Mutating a nanobody against a Citrobacter PapB/FocB regulator

The target was a PapB/FocB family fimbrial expression transcriptional regulator from Citrobacter, or possibly one domain of it.

Target sequence: KLQLLPGSLTPREFELFIALSSIRSKNAICALKDYYVNGHSRNTVCINNNVSQGYLSLKIKECAILNGKINALFNVYHKKHDIKISSDVL

Starting nanobody, numbered sequentially rather than by an antibody scheme: QLQLVESGGGLVQAGGSMRLSCAASGSISLSITGWHRQAPGKQRELVAAILLEMIRYDDSVKGRFTISRDNTKNTVYLQMNSLKVEDTAVYYCARLDLTRGLREYWGQGTQVTVSS

The two are predicted to dock like this:
């Protein structure tokens, strides 16, 4: 099971994770990188990236939801035929 | 279309080891890569799958096979130890790309033959 913890992602993994998400704000991306790649505390991330605690928490929740969908998809993966997975899984 | 190339197959004696490689022309860090095998007269079966740190094995290979990935080379490996005659099959890698519309890609396959 993939656990999305502070500092748990490489820069490349983070780039691809964000590409899967709907997150496009430069400030949000920089803050989330500081959190998931650099492993800084929420308070440090907010100070460094000039974002509120509430905003950061909302973006972290969005990432956690996406991560849950990715884990669910992996849990049902078992055959390699032409698989089309509906958008409601992701 | 994205190309997957398997390599590393061949002939090996029972009890031996072999490492298969699945190289992709693009990034694979947000895709499910699965190794499948098909023995003569049998249906293709999933052997192992990997997505980031998540790994899944078929019970018949647990403890003997190890799947891993190398992000710097866009390559996924299958290390096969303690090989048995029943592991003889054509081995295919397949990739379900989560970043490109959930497209599924298959390699051409590599023969693994385990002799007693």
């Amino acid at each position: 099971k993939l656990q999305l913890l502070p500092g748990s992602l490489t820069p490349r993994e983070f780039e691809l994770f964000i590409a899967l998400s709907s997150i496009r704000s430069k400030n949000a991306i920089c803050a989330l990188k500081d959190y998931y790649v650099n492993g800084h505390s929420r308070n440090t991330v907010c100070i460094n990236n000039n974002v509120s605690q509430g905003y950061l928490s909302l973006k972290i929740k969005e990432c956690a939801i996406l991560n849950g969908k990715i884990n669910a998809l992996f849990n049902v993966y078992h055959k390699k035929h032409d698989i089309k997975i509906s958008s409601d899984v992701l | 279309q994205l190309q997957l190339v398997e390599s590393g197959g061949g002939l090996v004696q029972a009890g031996g080891s072999m490492r298969l490689s699945c190289a992709a022309s693009g990034s694979i860090s947000l895709s499910i890569t699965g190794w499948h095998r098909q023995a003569p007269g049998k249906q293709r079966e999933l052997v192992a799958a990997i997505l980031l740190e998540m790994i899944r094995y078929d019970d018949s290979v647990k403890g003997r096979f190890t799947i891993s990935r190398d992000n710097t080379k866009n390559t996924v490996y299958l290390q096969m130890n303690s090989l048995k005659v029943e592991d003889t099959a054509v081995y295919y890698c397949a990739r379900l790309d989560l970043t490109r519309g959930l497209r599924e890609y298959w390699g051409q396959g590599t023969q693994v033959t385990v002799s007693s």

Every structure here was computed, and every binding outcome is a prediction from those models, not a measurement.

1. Where the binder's Leu51 was mutated to Val, predicted affinity climbed. The starting nanobody had no reliable placement on the target, but the variant settled with Val51, in CDR2, against the target's Ile70 and Phe74. Valine is hydrophobic like leucine but shorter, which may have let the loop sit closer to this nonpolar helical surface. The variant became the baseline.

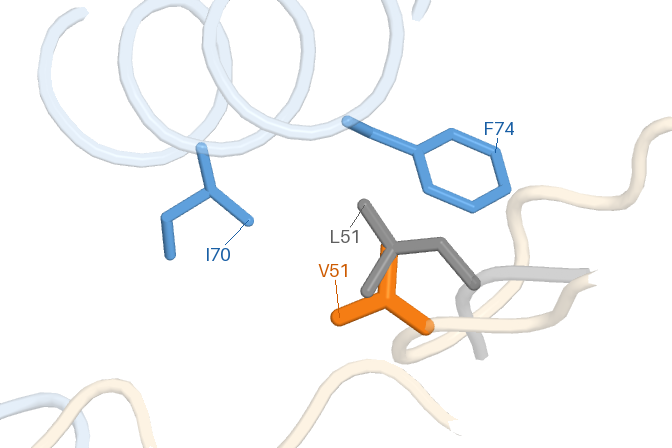
Leu51 to Val beside target Ile70 and Phe74, with the old side chain in gray, the new one in orange and target residues in blue. Here and below, any dashes link polar atoms that lie close in one sampled model; the text counts only contacts that most of the models share.

2. Set against the baseline, the Glu53 to Asn variant was predicted to bind more weakly. Glu53, also in CDR2, had rested against target Leu5 and Ser8 and hydrogen-bonded to the serine, whereas Asn53 made no lasting contact. The binder's neighboring Leu52 also traded target Leu9 for Ile70. The shorter, neutral side chain probably could not keep glutamate's partners, and Glu53 stayed.

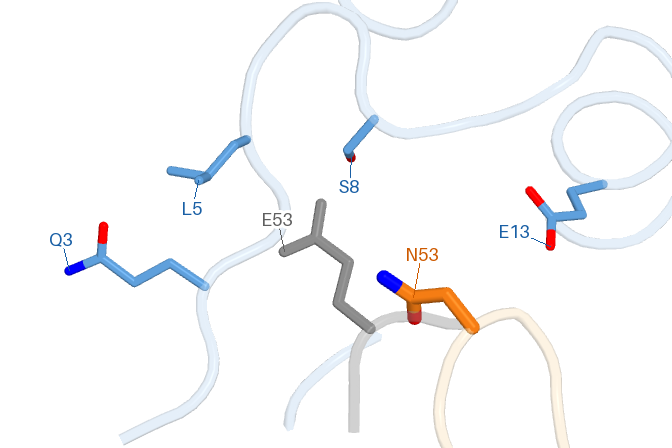
Glu53 to Asn, with target Gln3, Leu5, Ser8 and Glu13.

3. This step assessed Glu104 to Lys, and the binder fell far short of the baseline in predicted binding. Glu104, in CDR3, had only grazed target Tyr77 and His81, yet with lysine the nanobody could no longer be placed with confidence. Reversing the charge may have upset the local electrostatics or the loop's shape, though such light contacts could not settle the cause. The mutation was dropped.

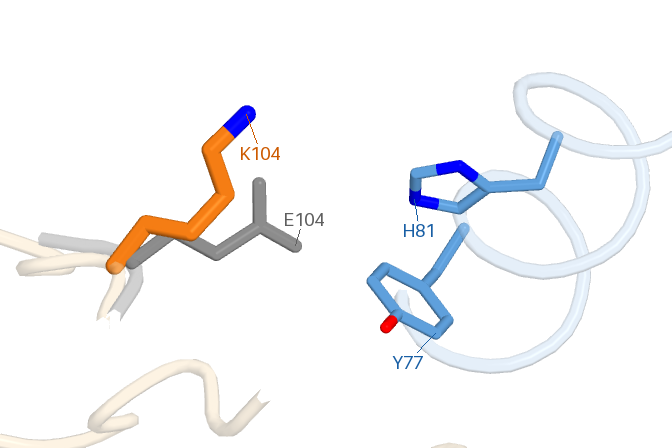
Glu104 to Lys, overlaid on the earlier design's pose near target Tyr77 and His81.

4. The Leu96 to Tyr variant was expected to bind less avidly than the baseline. Both side chains lay against target Tyr77, so this CDR3 position kept its partner. The losses came in CDR2, where Leu52 parted from target Leu9 and Glu53 stopped packing against target Ser8. The larger ring may have nudged the whole binder, and Leu96 was retained.

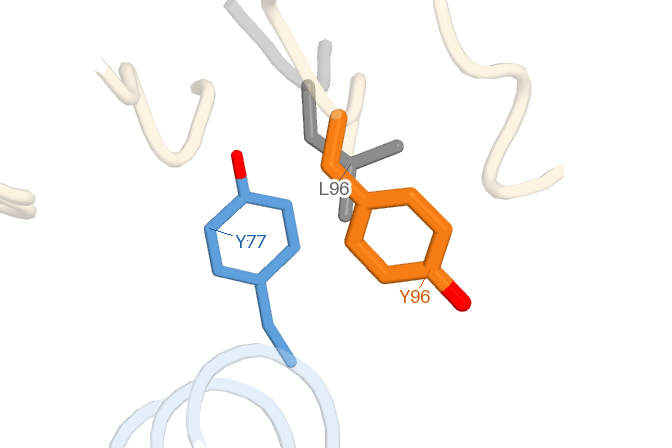
Leu96 to Tyr next to target Tyr77.

5. Under the Asp97 to Leu mutation, modelled binding was better. Neither residue at this CDR3 position touched the target consistently, and the binder's Glu53 even lost its packing against target Ser8, so the contacts did not explain the gain. One possibility is that replacing a charged residue with a nonpolar one favored a more suitable loop shape. Leu97 joined Val51 in the baseline.

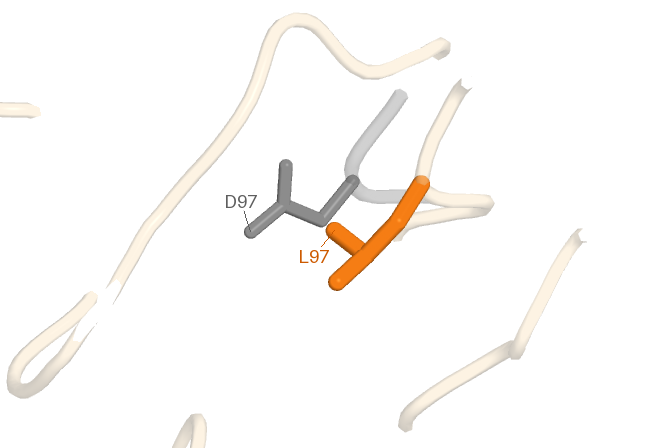
Asp97 to Leu, with no target residue close enough to be drawn.

6. The variant pairing Val51 to Ile with Met54 to Gly, modelled with the target, seemed a much weaker binder. Val51 had sat against target Ile70 and Phe74, and Met54 against target Leu2, Asn71 and Phe74. With both CDR2 residues changed, no convincing pose remained. Isoleucine may have crowded the site, or glycine may have left Phe74 partly uncovered and loosened the loop. The effects could not be separated, and neither mutation was kept.

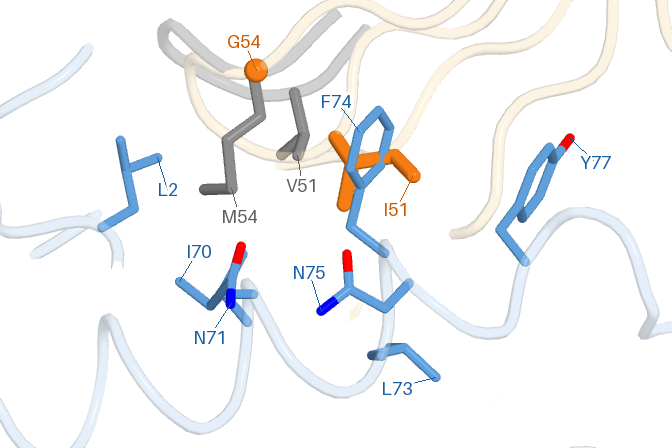
Val51 to Ile and Met54 to Gly on the earlier design's pose, with target residues including Leu2, Ile70, Asn71 and Phe74.

7. Where Ile32 was mutated to Met, computed affinity dropped steeply. Ile32, in CDR1, had nestled among target Leu73, Phe74 and Tyr77, while the methionine variant found no dependable binding position. Both residues are hydrophobic, which suggested that this patch suited the compact, branched shape of isoleucine more than a long, flexible chain. The baseline kept Ile32.

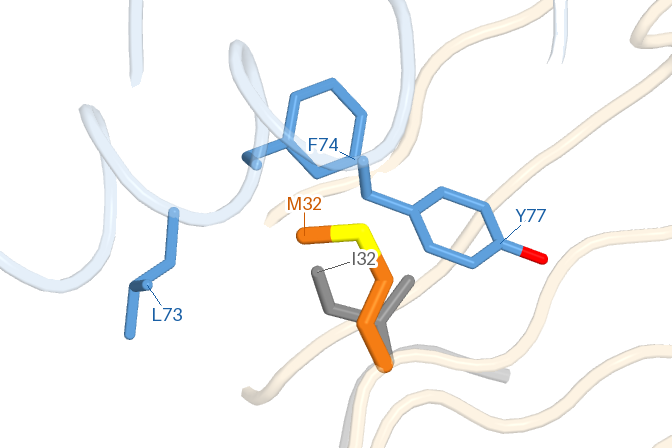
Ile32 to Met among target Leu73, Phe74 and Tyr77.

8. Compared with the baseline, the variant carrying Leu52 to Val and Ala94 to Arg was predicted to bind far more weakly. Leu52 in CDR2 had leaned on target Glu13, and Ala94 in CDR3 had just brushed target Tyr77. The variant's placement was uncertain. Valine may have lacked the reach, or a long, charged arginine may not have fitted where alanine had been, but neither was tested alone. Both were discarded.

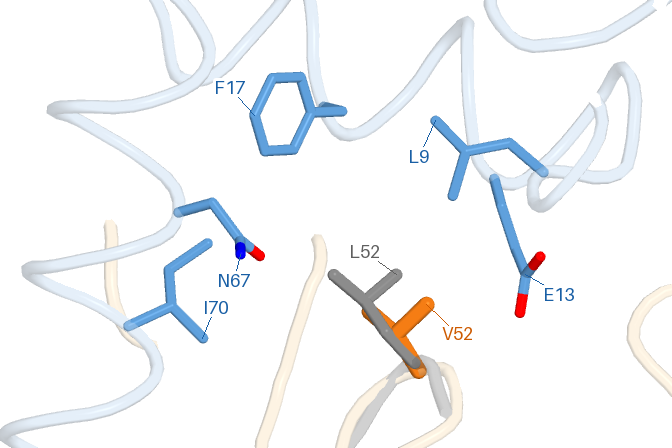
Leu52 to Val on the earlier design's pose, with target Leu9, Glu13, Phe17, Asn67 and Ile70.

9. When Glu53 to Ile was assessed, the binder underperformed the baseline by a wide predicted margin. By now Glu53 only skimmed target Gln3, Leu4 and Ser8, whereas Ile53 packed against target Leu9 and Glu13 in a shifted pose. The binder's Leu30 met target Leu20, its Gly34 backbone hydrogen-bonded to target Tyr77, and its Leu46 reached target His81. However, its Arg69 lost a salt bridge to target Glu13, and its Leu98 left target Ile70. The new contacts apparently did not make up for the old ones, so Glu53 remained.

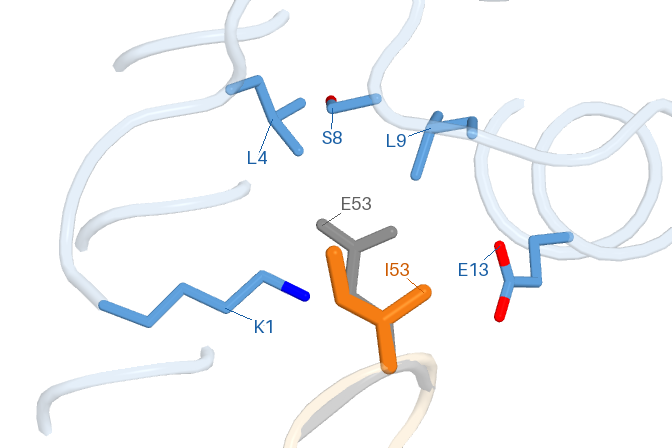
Glu53 to Ile, with the old binder laid onto the new pose near target Lys1, Leu4, Ser8, Leu9 and Glu13.

10. The Leu102 to Phe variant was expected to bind much less avidly than the baseline. Leu102, in CDR3, had fitted against Ile85, Ser87 and Leu90 near the end of the target chain. Phe102 lay against target Leu73 instead, and the binder's Arg56 lost its hydrogen bond to target Asn75. The rigid ring perhaps could not use the space that leucine had filled. Leu102 was kept.

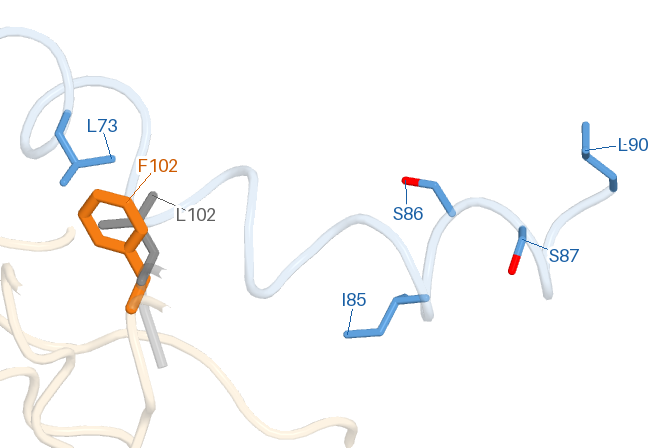
Leu102 to Phe, with target Leu73, Ile85, Ser86, Ser87 and Leu90.

11. Under Thr99 to Ser, predicted binding was far worse. Thr99, in CDR3, had made only glancing contact with target Leu90, yet removing its methyl group left the complex without a well-defined arrangement. That contact hardly accounted for so large an effect, and a change in the loop's preferred shape was only a guess. The baseline did not change.

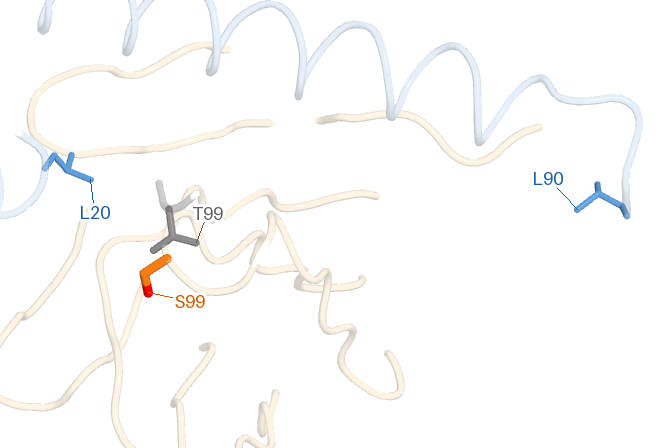
Thr99 to Ser near target Leu20 and Leu90.

12. Modelled in complex with the target, the Arg56 to Tyr variant seemed to bind about as well as the baseline. Arg56, in CDR2, had lain across target Phe74 and hydrogen-bonded to target Asn75 and His78. Tyr56 gave up those bonds but packed against both Phe74 and His78. Aromatic packing plausibly compensated for the lost polar contacts. With no clear gain, Arg56 stayed.

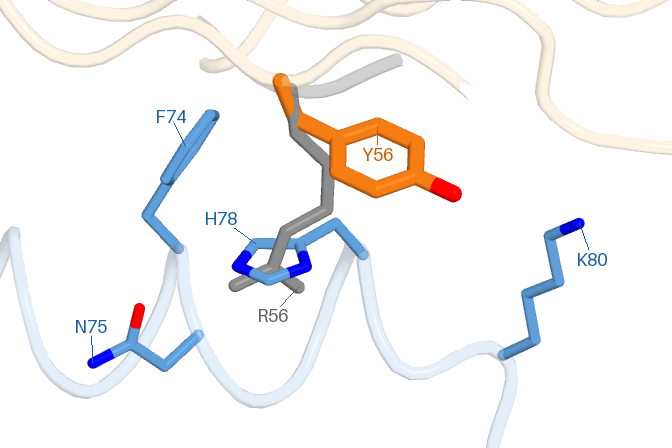
Arg56 to Tyr beside target Phe74, Asn75, His78 and Lys80.

13. Where Gly34 to Asn and Leu102 to Val were made together, predicted affinity fell sharply. Gly34, in CDR1, had been just within reach of target Tyr77, and Leu102 had engaged target Ile85, Ser87 and Leu90. The double mutant had no trustworthy pose. A side chain at position 34 might have crowded Tyr77, or valine might have been too short for leucine's partners. Neither could be singled out, and both were dropped.

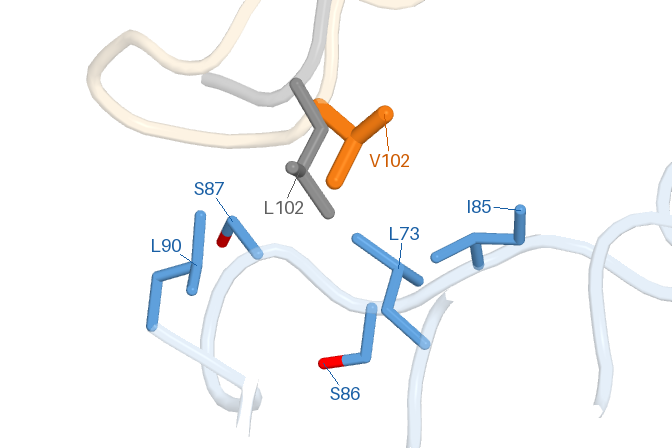
Leu102 to Val on the earlier design's pose, with target Leu73, Ile85, Ser86, Ser87 and Leu90.

14. Against the baseline, the Leu98 to Tyr variant was computed to bind much more weakly. Leu98, in CDR3, had tucked among target Leu20, Ile70 and Leu90, and with tyrosine the model could not position the binder reliably. This aliphatic cluster probably had little room for a broad ring and little to offer its hydroxyl group. Leu98 remained.

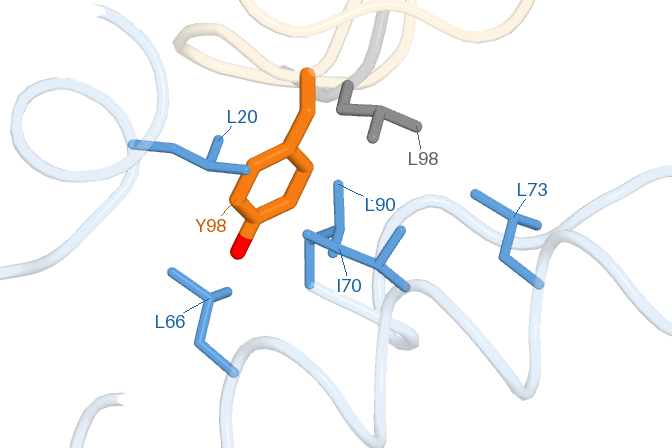
Leu98 to Tyr on the earlier design's pose, among target Leu20, Leu66, Ile70, Leu73 and Leu90.

15. This step assessed Ile28 to Asp together with Thr99 to Asp, and the binder was predicted to outperform the baseline. Ile28, in CDR1, had only brushed target Arg12 and Leu16, whereas Asp28 formed a salt bridge with Arg12. Asp99 stayed at the fringe of target Leu90, as threonine had. The new charge pair was the likelier explanation, although no variant isolated it. Both mutations entered the baseline.

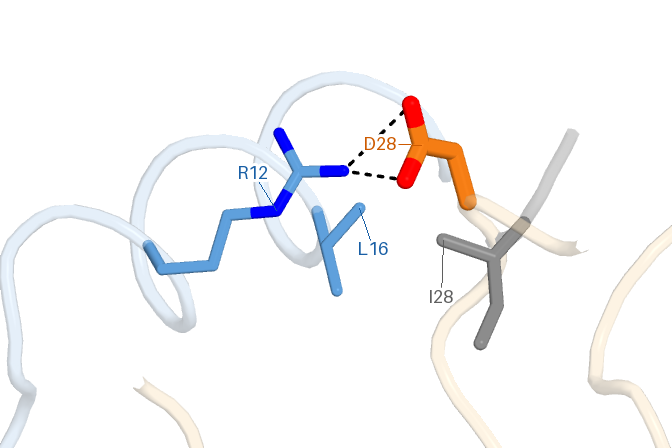
Ile28 to Asp beside target Arg12 and Leu16.

16. Under Ser31 to Ala, predicted binding was essentially unaffected. Neither residue at this CDR1 position held a steady contact with the target, so the serine hydroxyl appeared dispensable. The binder's Arg56 gained a hydrogen bond to the backbone of target Asn75, without evident benefit. Ser31 was retained.

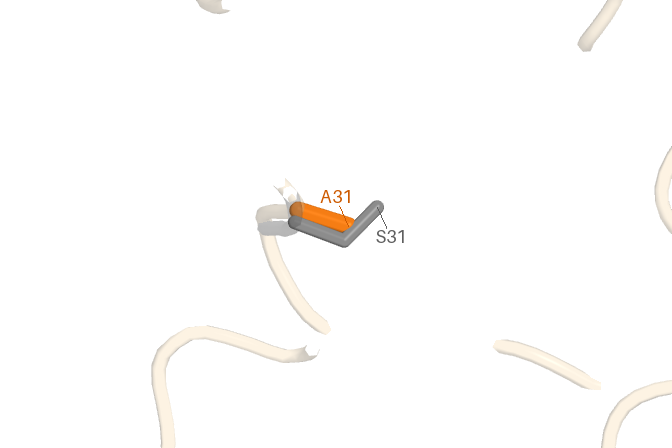
Ser31 to Ala, with no target residue near enough to be shown.

The best design came from step 15 and carried Ile28 to Asp, Leu51 to Val, Asp97 to Leu and Thr99 to Asp. It was predicted to bind far better than the starting nanobody, with moderate confidence in the modelled interface.

Final sequence: QLQLVESGGGLVQAGGSMRLSCAASGSDSLSITGWHRQAPGKQRELVAAIVLEMIRYDDSVKGRFTISRDNTKNTVYLQMNSLKVEDTAVYYCARLLLDRGLREYWGQGTQVTVSS

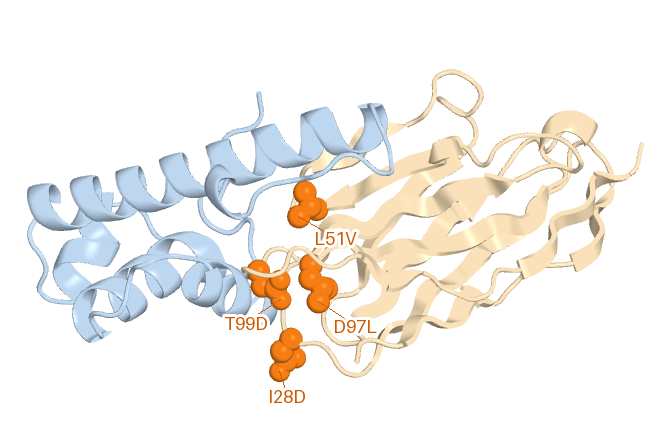
The whole final complex, with the target in pale blue, the binder in pale orange and the side chains that differ from the start as orange spheres.

The predictions favored a binder that covered the target's helical patch of Ile70, Leu73, Phe74 and Tyr77 with nonaromatic hydrophobic side chains. The binder's Ile32, Ala49, Val51, Met54, Leu96 and Leu98 did this, helped by framework Leu46. Leucines extended the interface, with Leu30 on target Leu16 and Phe17, Leu52 on target Glu13 and Phe17, and Leu102 on target Ile85.

Around that core, the models favored complementary polar groups. The binder's acidic Asp28 paired with target Arg12, while its framework Arg69 and Asn71 engaged target Glu13. Its His36 hydrogen-bonded to target Tyr77 and joined its Glu104 and Trp106 around target His81. Binder position 56 accepted either arginine or tyrosine against target Phe74 and His78.

The predictions argued against aromatic rings in place of the binder's leucines at 96, 98 and 102, and against leucine at 51, methionine at 32, serine at 99, lysine at 104, and asparagine or isoleucine at 53. The paired mutations at 51 and 54, 52 and 94, and 34 and 102 were also disfavored, though only as pairs. In these models, the target preferred closely fitting aliphatic side chains in the core and matching charges at the rim.